# Minibinder variants against an Acidobacteriota glutaredoxin family protein

The binder covered a largely polar surface of a glutaredoxin family protein from Acidobacteriota, spanning a threonine-rich loop, the arginine-bearing start of a helix and a second, basic loop. All structures and binding effects described here were computed, and none was measured experimentally.

Target sequence: MIKMYTTTTCSDCRRAKKFLGEQGIAYEEINIEEQEGAAEHVMKINDGKRKVPTFEIGGRAFALSPYDERTLRAELSLNRH

Starting binder: SNAIAYTYLYAYYIIKYMVKKNPNNAEKYIDIIDYYIMEIYDILDHDPTLSKETRKLLKEALKLLIDLAKPLIKSKAQ

Co-folded model of the target and the binder:
């Protein structure tokens, strides 16, 4: 299960969603401007910073801001390490 | 002071004007708007010295910028 925390205008989030869609990878998108408590949750993950996109994959949580496809591939184990 | 909030309100009006003049640059304008939105969030999240009035003006600028970007994102997605 993949969760991606986003904002409405987040360009890096749009790039991440495009990649996940192209790979056929399902995810739950949580807009932190719309879901109560989500911004606070993201800030807890990121040392007080409102970083988007922030991913939760299995037991891991991390931001990719700026977005980096190579890093996302690695976190999803899509390439050999 | 309110000066920082008026900077973002001014930026909103400039971007709104530029979008009207060059509607085909949607992706560029979305990126610029997002940059300012994230700056406003950072100020609201971390500046304990903001007056109640400055906070109100920053939240107003934030709403205006988000509302400006929404139709640009929708038209690009279609």
């Amino acid at each position: 299960m993949i969760k991606m925390y986003t904002t409405t205008t987040c360009s890096d989030c749009r790039r991440a969603k495009k990649f996940l869609g192209e790979q056929g990878i399902a995810y739950e998108e949580i807009n932190i401007e719309e879901q109560e408590g989500a911004a606070e949750h993201v800030m807890k993950i990121n040392d007080g910073k409102r970083k988007v996109p922030t991913f939760e994959i299995g037991g891991r949580a991390f931001a990719l801001s700026p977005y980096d496809e190579r890093t996302l591939r690695a976190e999803l184990s899509l390439n050999r390490h | 002071s309110n000066a920082i909030a008026y900077t973002y309100l001014y930026a909103y009006y400039i971007i709104k004007y530029m979008v009207k003049k060059n509607p085909n640059n949607a992706e560029k304008y979305i990126d610029i708007i997002d940059y300012y939105i994230m700056e406003i969030y950072d100020i609201l999240d971390h500046d304990p010295t903001l007056s109640k009035e400055t906070r109100k003006l920053l939240k107003e600028a934030l709403k205006l910028l988000i509302d400006l970007a929404k139709p640009l994102i929708k038209s690009k997605a279609q």

On helix 2 of the starting binder, Glu27 and Asp31 paired with target Arg14, Asp34 hydrogen-bonded to target Thr9, and Tyr41, Asp45 and His46 engaged target Glu33, Arg50 and Gly48, respectively. Helix 3 rested on target Thr8 and Thr9. Each variant was built from and compared with the reference, the best design up to that point.

## A26K/K52P/I66T

The A26K/K52P/I66T variant ranked higher than the starting design. Binder positions 26 and 52 had no persistent target contact before or after. On helix 3, Ile66 had grazed target Glu33, whereas Thr66 settled against target Thr8, which binder Ile73 released. A small polar side chain may suit this loop, but the individual contributions were not separated. All three edits were carried forward.

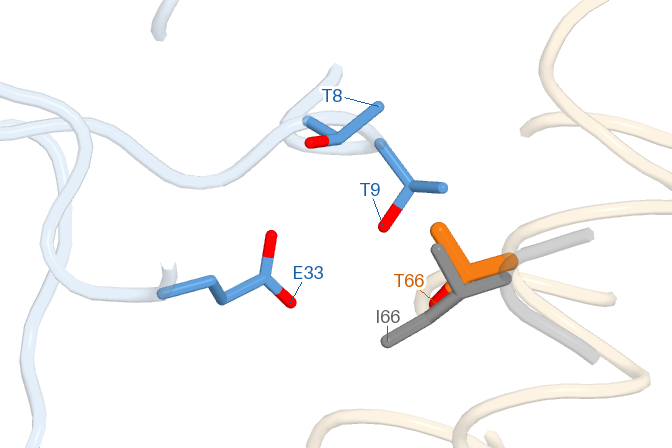
Binder edit I66T, with the old side chain gray, the new one orange, and target Thr8, Thr9 and Glu33 blue. Throughout, dashed lines are the polar contacts of just the one model drawn; some don't hold up in repeat predictions, and the text doesn't count them.

## I30V

I30V scored about level with the reference and was not retained. Both side chains at this helix 2 position only brushed target Thr9, Ser11 and Arg14, suggesting that the extra carbon mattered little. Binder Glu27 lost its salt bridge to target Arg14 without evident cost.

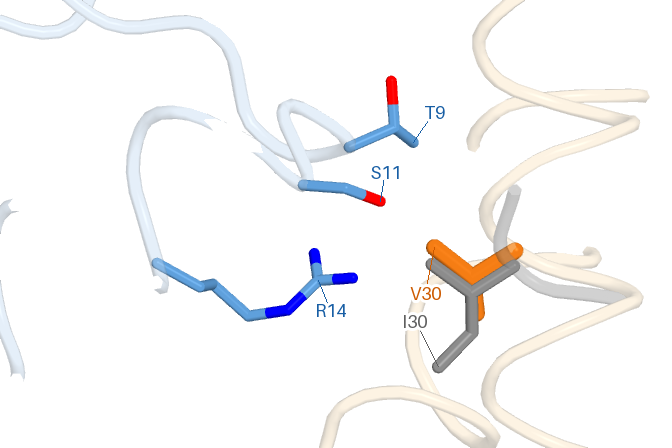
Binder edit I30V beside target Thr9, Ser11 and Arg14.

## I73Q

With I73Q, the modelled interface deteriorated. Ile73, on binder helix 3, had lain against target Thr9; glutamine instead hydrogen-bonded to the backbone of target Thr8. The new bond may not have repaid the loss of nonpolar contact and the cost of removing water from an amide. Isoleucine was kept.

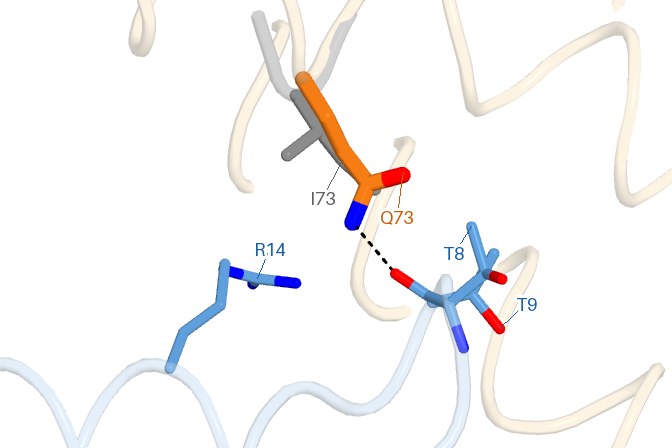
Binder edit I73Q near target Thr8, Thr9 and Arg14.

## K76L

K76L was computed to be favorable and entered the reference. Lys76, near the end of binder helix 3, had no lasting target contact, and leucine only skimmed target Arg14. On helix 2, however, Asp34 gained contact with target Cys10 and a hydrogen bond to the Ser11 backbone, while Met38 reached target Val52. Removing a positive charge near the arginine may have let the binder sit closer.

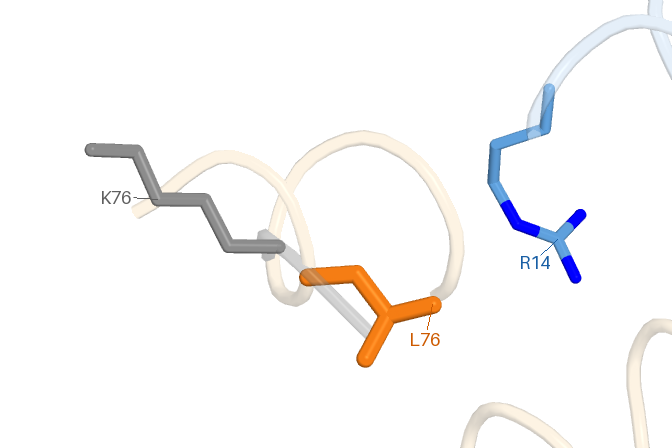
Binder edit K76L near target Arg14.

## I37V

The I37V variant scored above the reference and replaced it. Ile37, on helix 2, had pressed against target Thr9, which the shorter valine only grazed. Binder Thr66 gained contact with Thr9 as binder Ile73 loosened its own. The smaller side chain may have allowed the loop to settle differently between the helices, although this exchange did not clearly explain the gain.

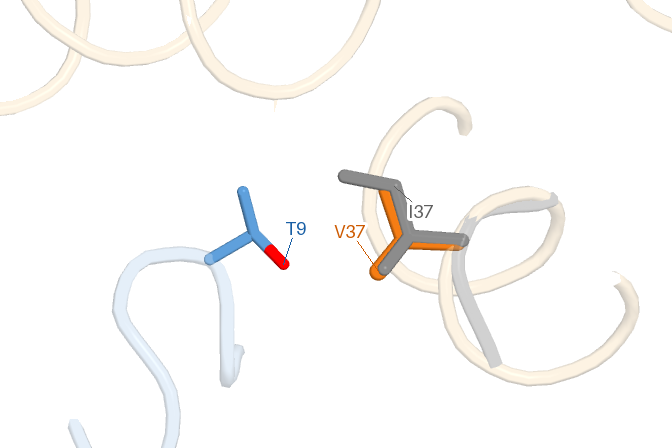
Binder edit I37V beside target Thr9.

## D34G/V37L/L76F

D34G/V37L/L76F ranked far lower, and the reference stood. No reliable binding arrangement was predicted, so new contacts could not be assigned. Glycine removed the binder side chain that had engaged target Thr9, Cys10 and Ser11, while leucine and phenylalanine added bulk near target Thr9 and Arg14, respectively. Lost hydrogen bonding and crowding were both plausible causes.

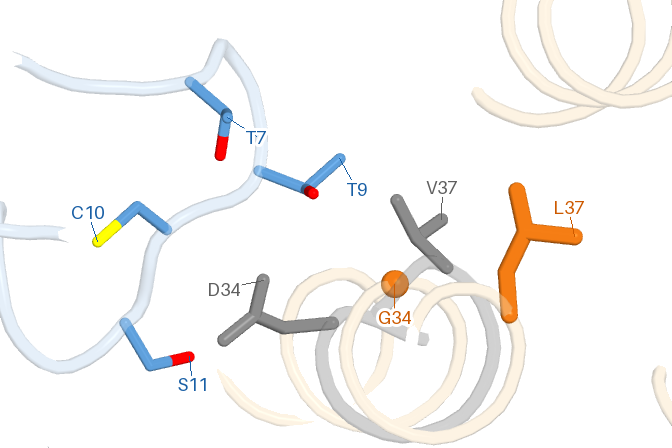
Binder edits D34G and V37L, laid onto the reference's position, with target Thr7, Thr9, Cys10 and Ser11.

## D34N

D34N was expected to reduce affinity and was set aside. Asparagine preserved the hydrogen bond and packing with target Thr9 but lost Cys10 and the Ser11 backbone. Binder Met38 and Thr66 also released target Val52 and Thr9, respectively, although binder Ile73 regained Thr8. Ser11 lies at the start of a target helix, where exposed backbone NH groups probably suited a carboxylate better than a neutral amide.

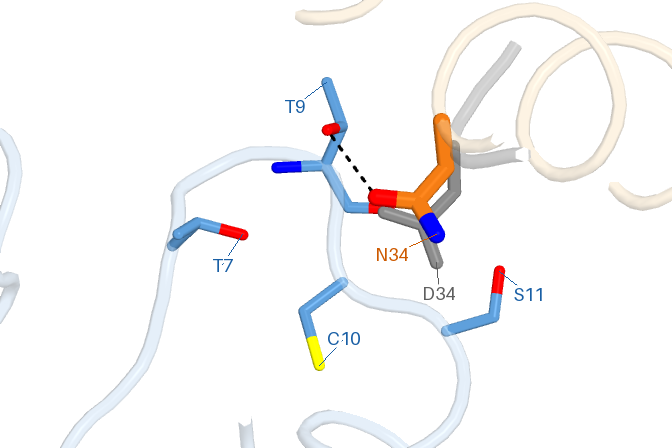
Binder edit D34N with target Thr7, Thr9, Cys10 and Ser11.

## D34G

On its own, D34G scored below the reference and was dropped. Glycine retained only a faint contact with target Thr9, forfeiting both of the aspartate's hydrogen bonds, and may also have weakened helix 2. A salt bridge from binder Asp42 to target Lys49 appeared but evidently did not compensate. Because this variant still docked, V37L, L76F or both probably contributed to the larger loss in D34G/V37L/L76F.

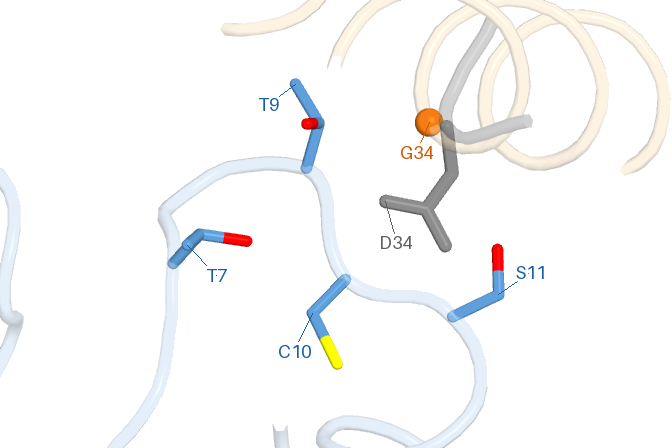
Binder edit D34G with target Thr7, Thr9, Cys10 and Ser11.

## D34E

The modelled interface deteriorated with D34E, leaving aspartate in place. Glutamate kept the charge, the contacts with target Thr9 and Cys10 and the bond to the Ser11 backbone, and it traded the Thr9 hydrogen bond for another to Ser11. However, binder Asp31 lost its bond to Ser11, and both Glu27 and Asp31 lost their salt bridges to target Arg14. The longer side chain apparently displaced its neighbors, suggesting that length mattered as well as charge.

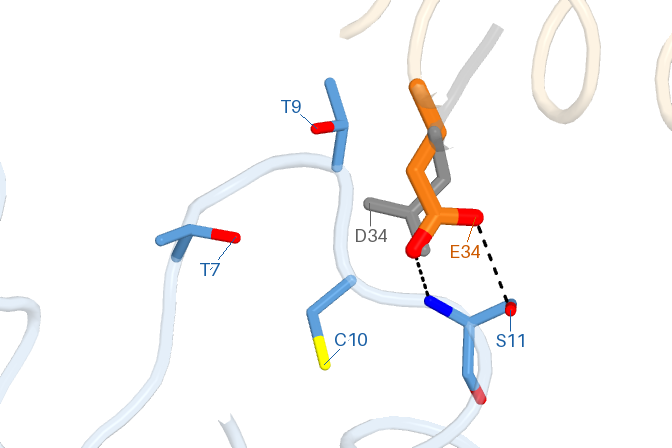
Binder edit D34E with target Thr7, Thr9, Cys10 and Ser11.

## D31E/M38L/L76I

The combination D31E/M38L/L76I was computed to be unfavorable and was not adopted. Binder Asp31 had bonded to target Ser11 and paired with both Arg14 and Arg15; glutamate kept only Arg15. Leu38 made weaker contact with target Arg50 and Val52 than the longer, flexible methionine had, and Ile76 no longer reached target Arg14. Any of these losses could have lowered the rank.

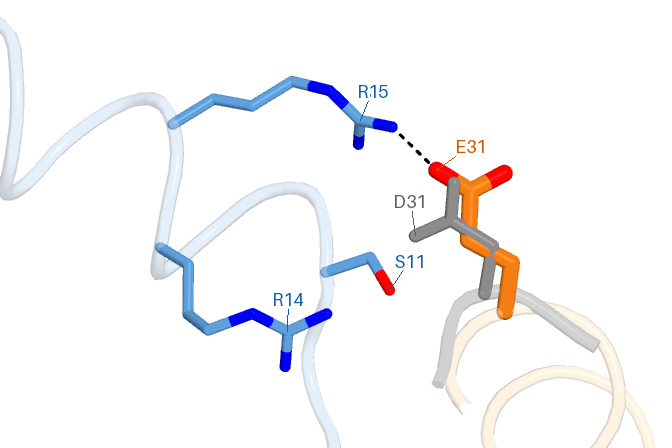
Binder edit D31E with target Ser11, Arg14 and Arg15.

## I33V/Y41N/D45L

I33V/Y41N/D45L scored far below the reference and was discarded. Binder position 33 remained in marginal contact with target Thr9. Further along helix 2, Asn41 still met target Arg50 but lost the tyrosine's hydrogen bond and packing with target Glu33. Leu45 kept contact with target Met43 but could not form the salt bridge to Arg50, and binder Met38 lost both Arg50 and Val52. This end of the interface probably depended on reach and charge pairing, though no edit was isolated.

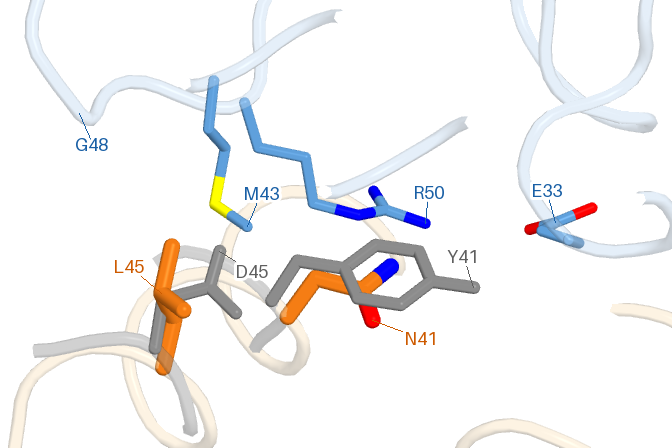
Binder edits D45L and Y41N with target Glu33, Met43, Gly48 and Arg50.

## D31T

D31T ranked lower and was not carried forward. The neutral threonine only brushed target Ser11, losing the hydrogen bond and both arginine salt bridges. Binder Asp34 also lost its bond to the target Ser11 backbone, and Met38 and Thr66 each lost a contact. As with Glu31, the pattern suggested that aspartate had the charge and length to engage all three partners.

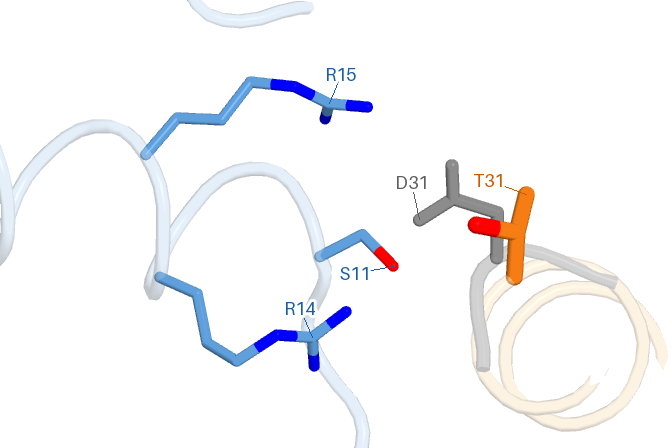
Binder edit D31T with target Ser11, Arg14 and Arg15.

## I73T

For I73T, the predicted effect was a reduction in affinity, and the reference was unchanged. Binder Ile73 had lightly touched target Thr8 and Thr9, whereas threonine grazed only Thr8; binder Met38 also came away from target Arg50. Together with I73Q, this suggested a preference for a nonpolar side chain, although the direct contacts were too slight to explain much.

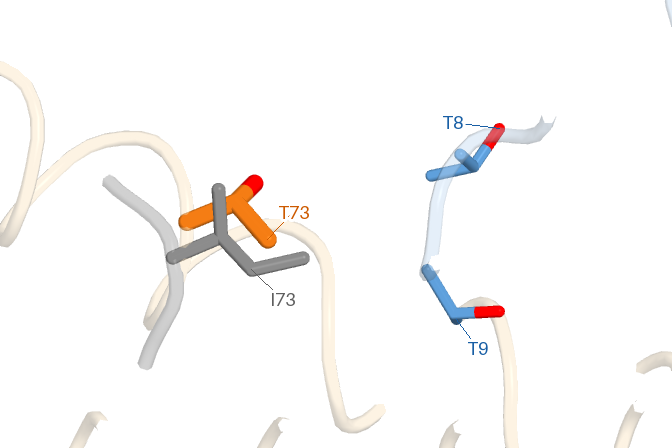
Binder edit I73T near target Thr8 and Thr9.

## E27Q

E27Q was computed to be unfavorable, so glutamate was retained. Glutamine exchanged the salt bridge with target Arg14 for a hydrogen bond to target Ser11. Binder Ile73 gained contact with Arg14, but Asp31 lost its pairing with that arginine, and Asp34 lost target Cys10 and the Ser11 backbone. Since I30V had shed the Glu27 salt bridge without penalty, this wider disruption was the likelier cause.

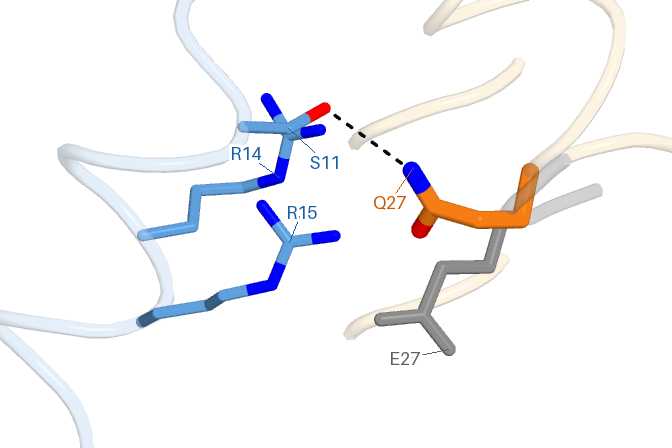
Binder edit E27Q with target Ser11, Arg14 and Arg15.

## H46V/A69I/I73H

The H46V/A69I/I73H variant ranked far lower and was not kept. Its placement on the target was too uncertain to define contacts. Valine could not reproduce the side-chain hydrogen bond from binder His46 to the target Gly48 backbone. On helix 3, Ile69 added bulk where alanine had skimmed target Thr9, and His73 put a polar ring near the same loop. Their effects could not be distinguished.

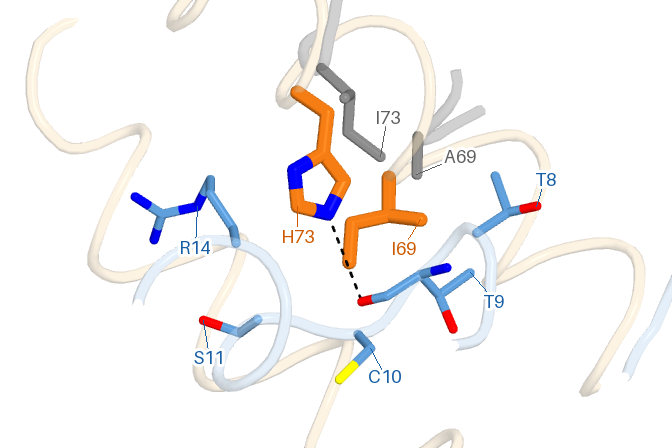
Binder edits I73H and A69I with target Thr8, Thr9, Cys10, Ser11 and Arg14.

## H46N/T66I/L76F

H46N/T66I/L76F was expected to reduce affinity sharply, and the reference again stood. No dependable complex emerged. The shorter Asn46 may have failed to reach target Gly48, Ile66 replaced the threonine seated against target Thr8 and Thr9, and Phe76 added a ring near target Arg14. Ile66 had been compatible with docking in the starting design, so it was unlikely to be the sole cause.

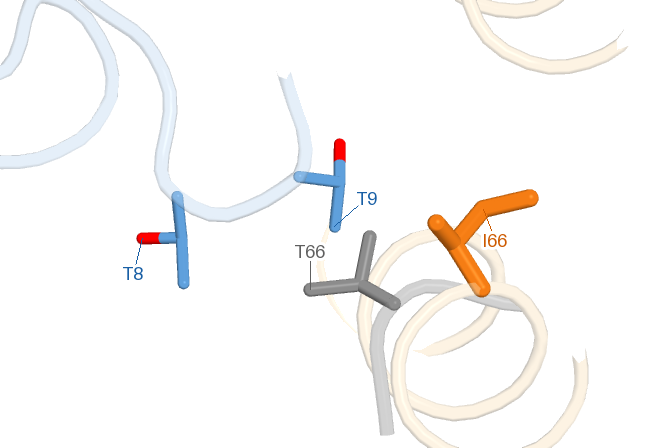
Binder edit T66I beside target Thr8 and Thr9.

## The final design and the target's preferences

The best design carried A26K/I37V/K52P/I66T/K76L. It ranked far higher than the starting binder, and its interface was predicted with confidence.

Final binder: SNAIAYTYLYAYYIIKYMVKKNPNNKEKYIDIIDYYVMEIYDILDHDPTLSPETRKLLKEALKLLTDLAKPLIKSLAQ

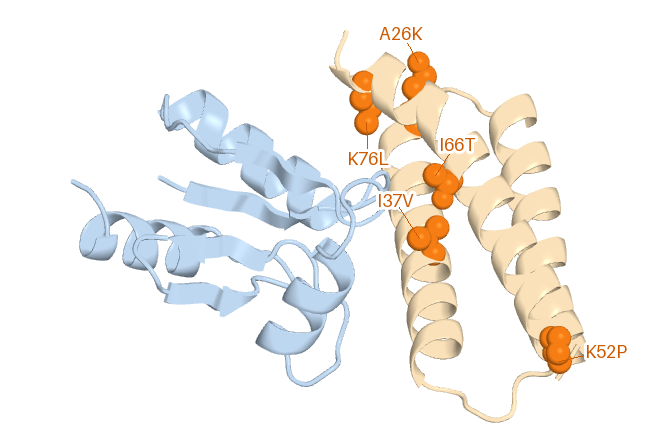
The final complex, with the target pale blue, the binder pale orange and side chains differing from the start as orange spheres.

The predictions favored an acidic face on binder helix 2: Glu27 toward target Arg14, Asp31 toward Ser11, Arg14 and Arg15, and Asp34 against Thr9, Cys10 and the Ser11 backbone. Neutral replacements ranked lower at all three positions, as did lengthening Asp34. Beside the target's threonine loop, they favored the compact Val37 and nonpolar Ile73, and near target Arg14 they preferred leucine to lysine at binder position 76.

Support for the other positions came only from combined edits. It pointed to flexible Met38 against target Arg50 and Val52, aromatic Tyr41 bonding to target Glu33, acidic Asp45 paired with Arg50, His46 bonding to the target Gly48 backbone, and small Thr66 against target Thr8 and Thr9. The predictions chiefly argued against disturbing the carboxylate network or making position 73 polar and, less certainly, against replacing His46 or adding bulk at binder positions 37, 69 and 76.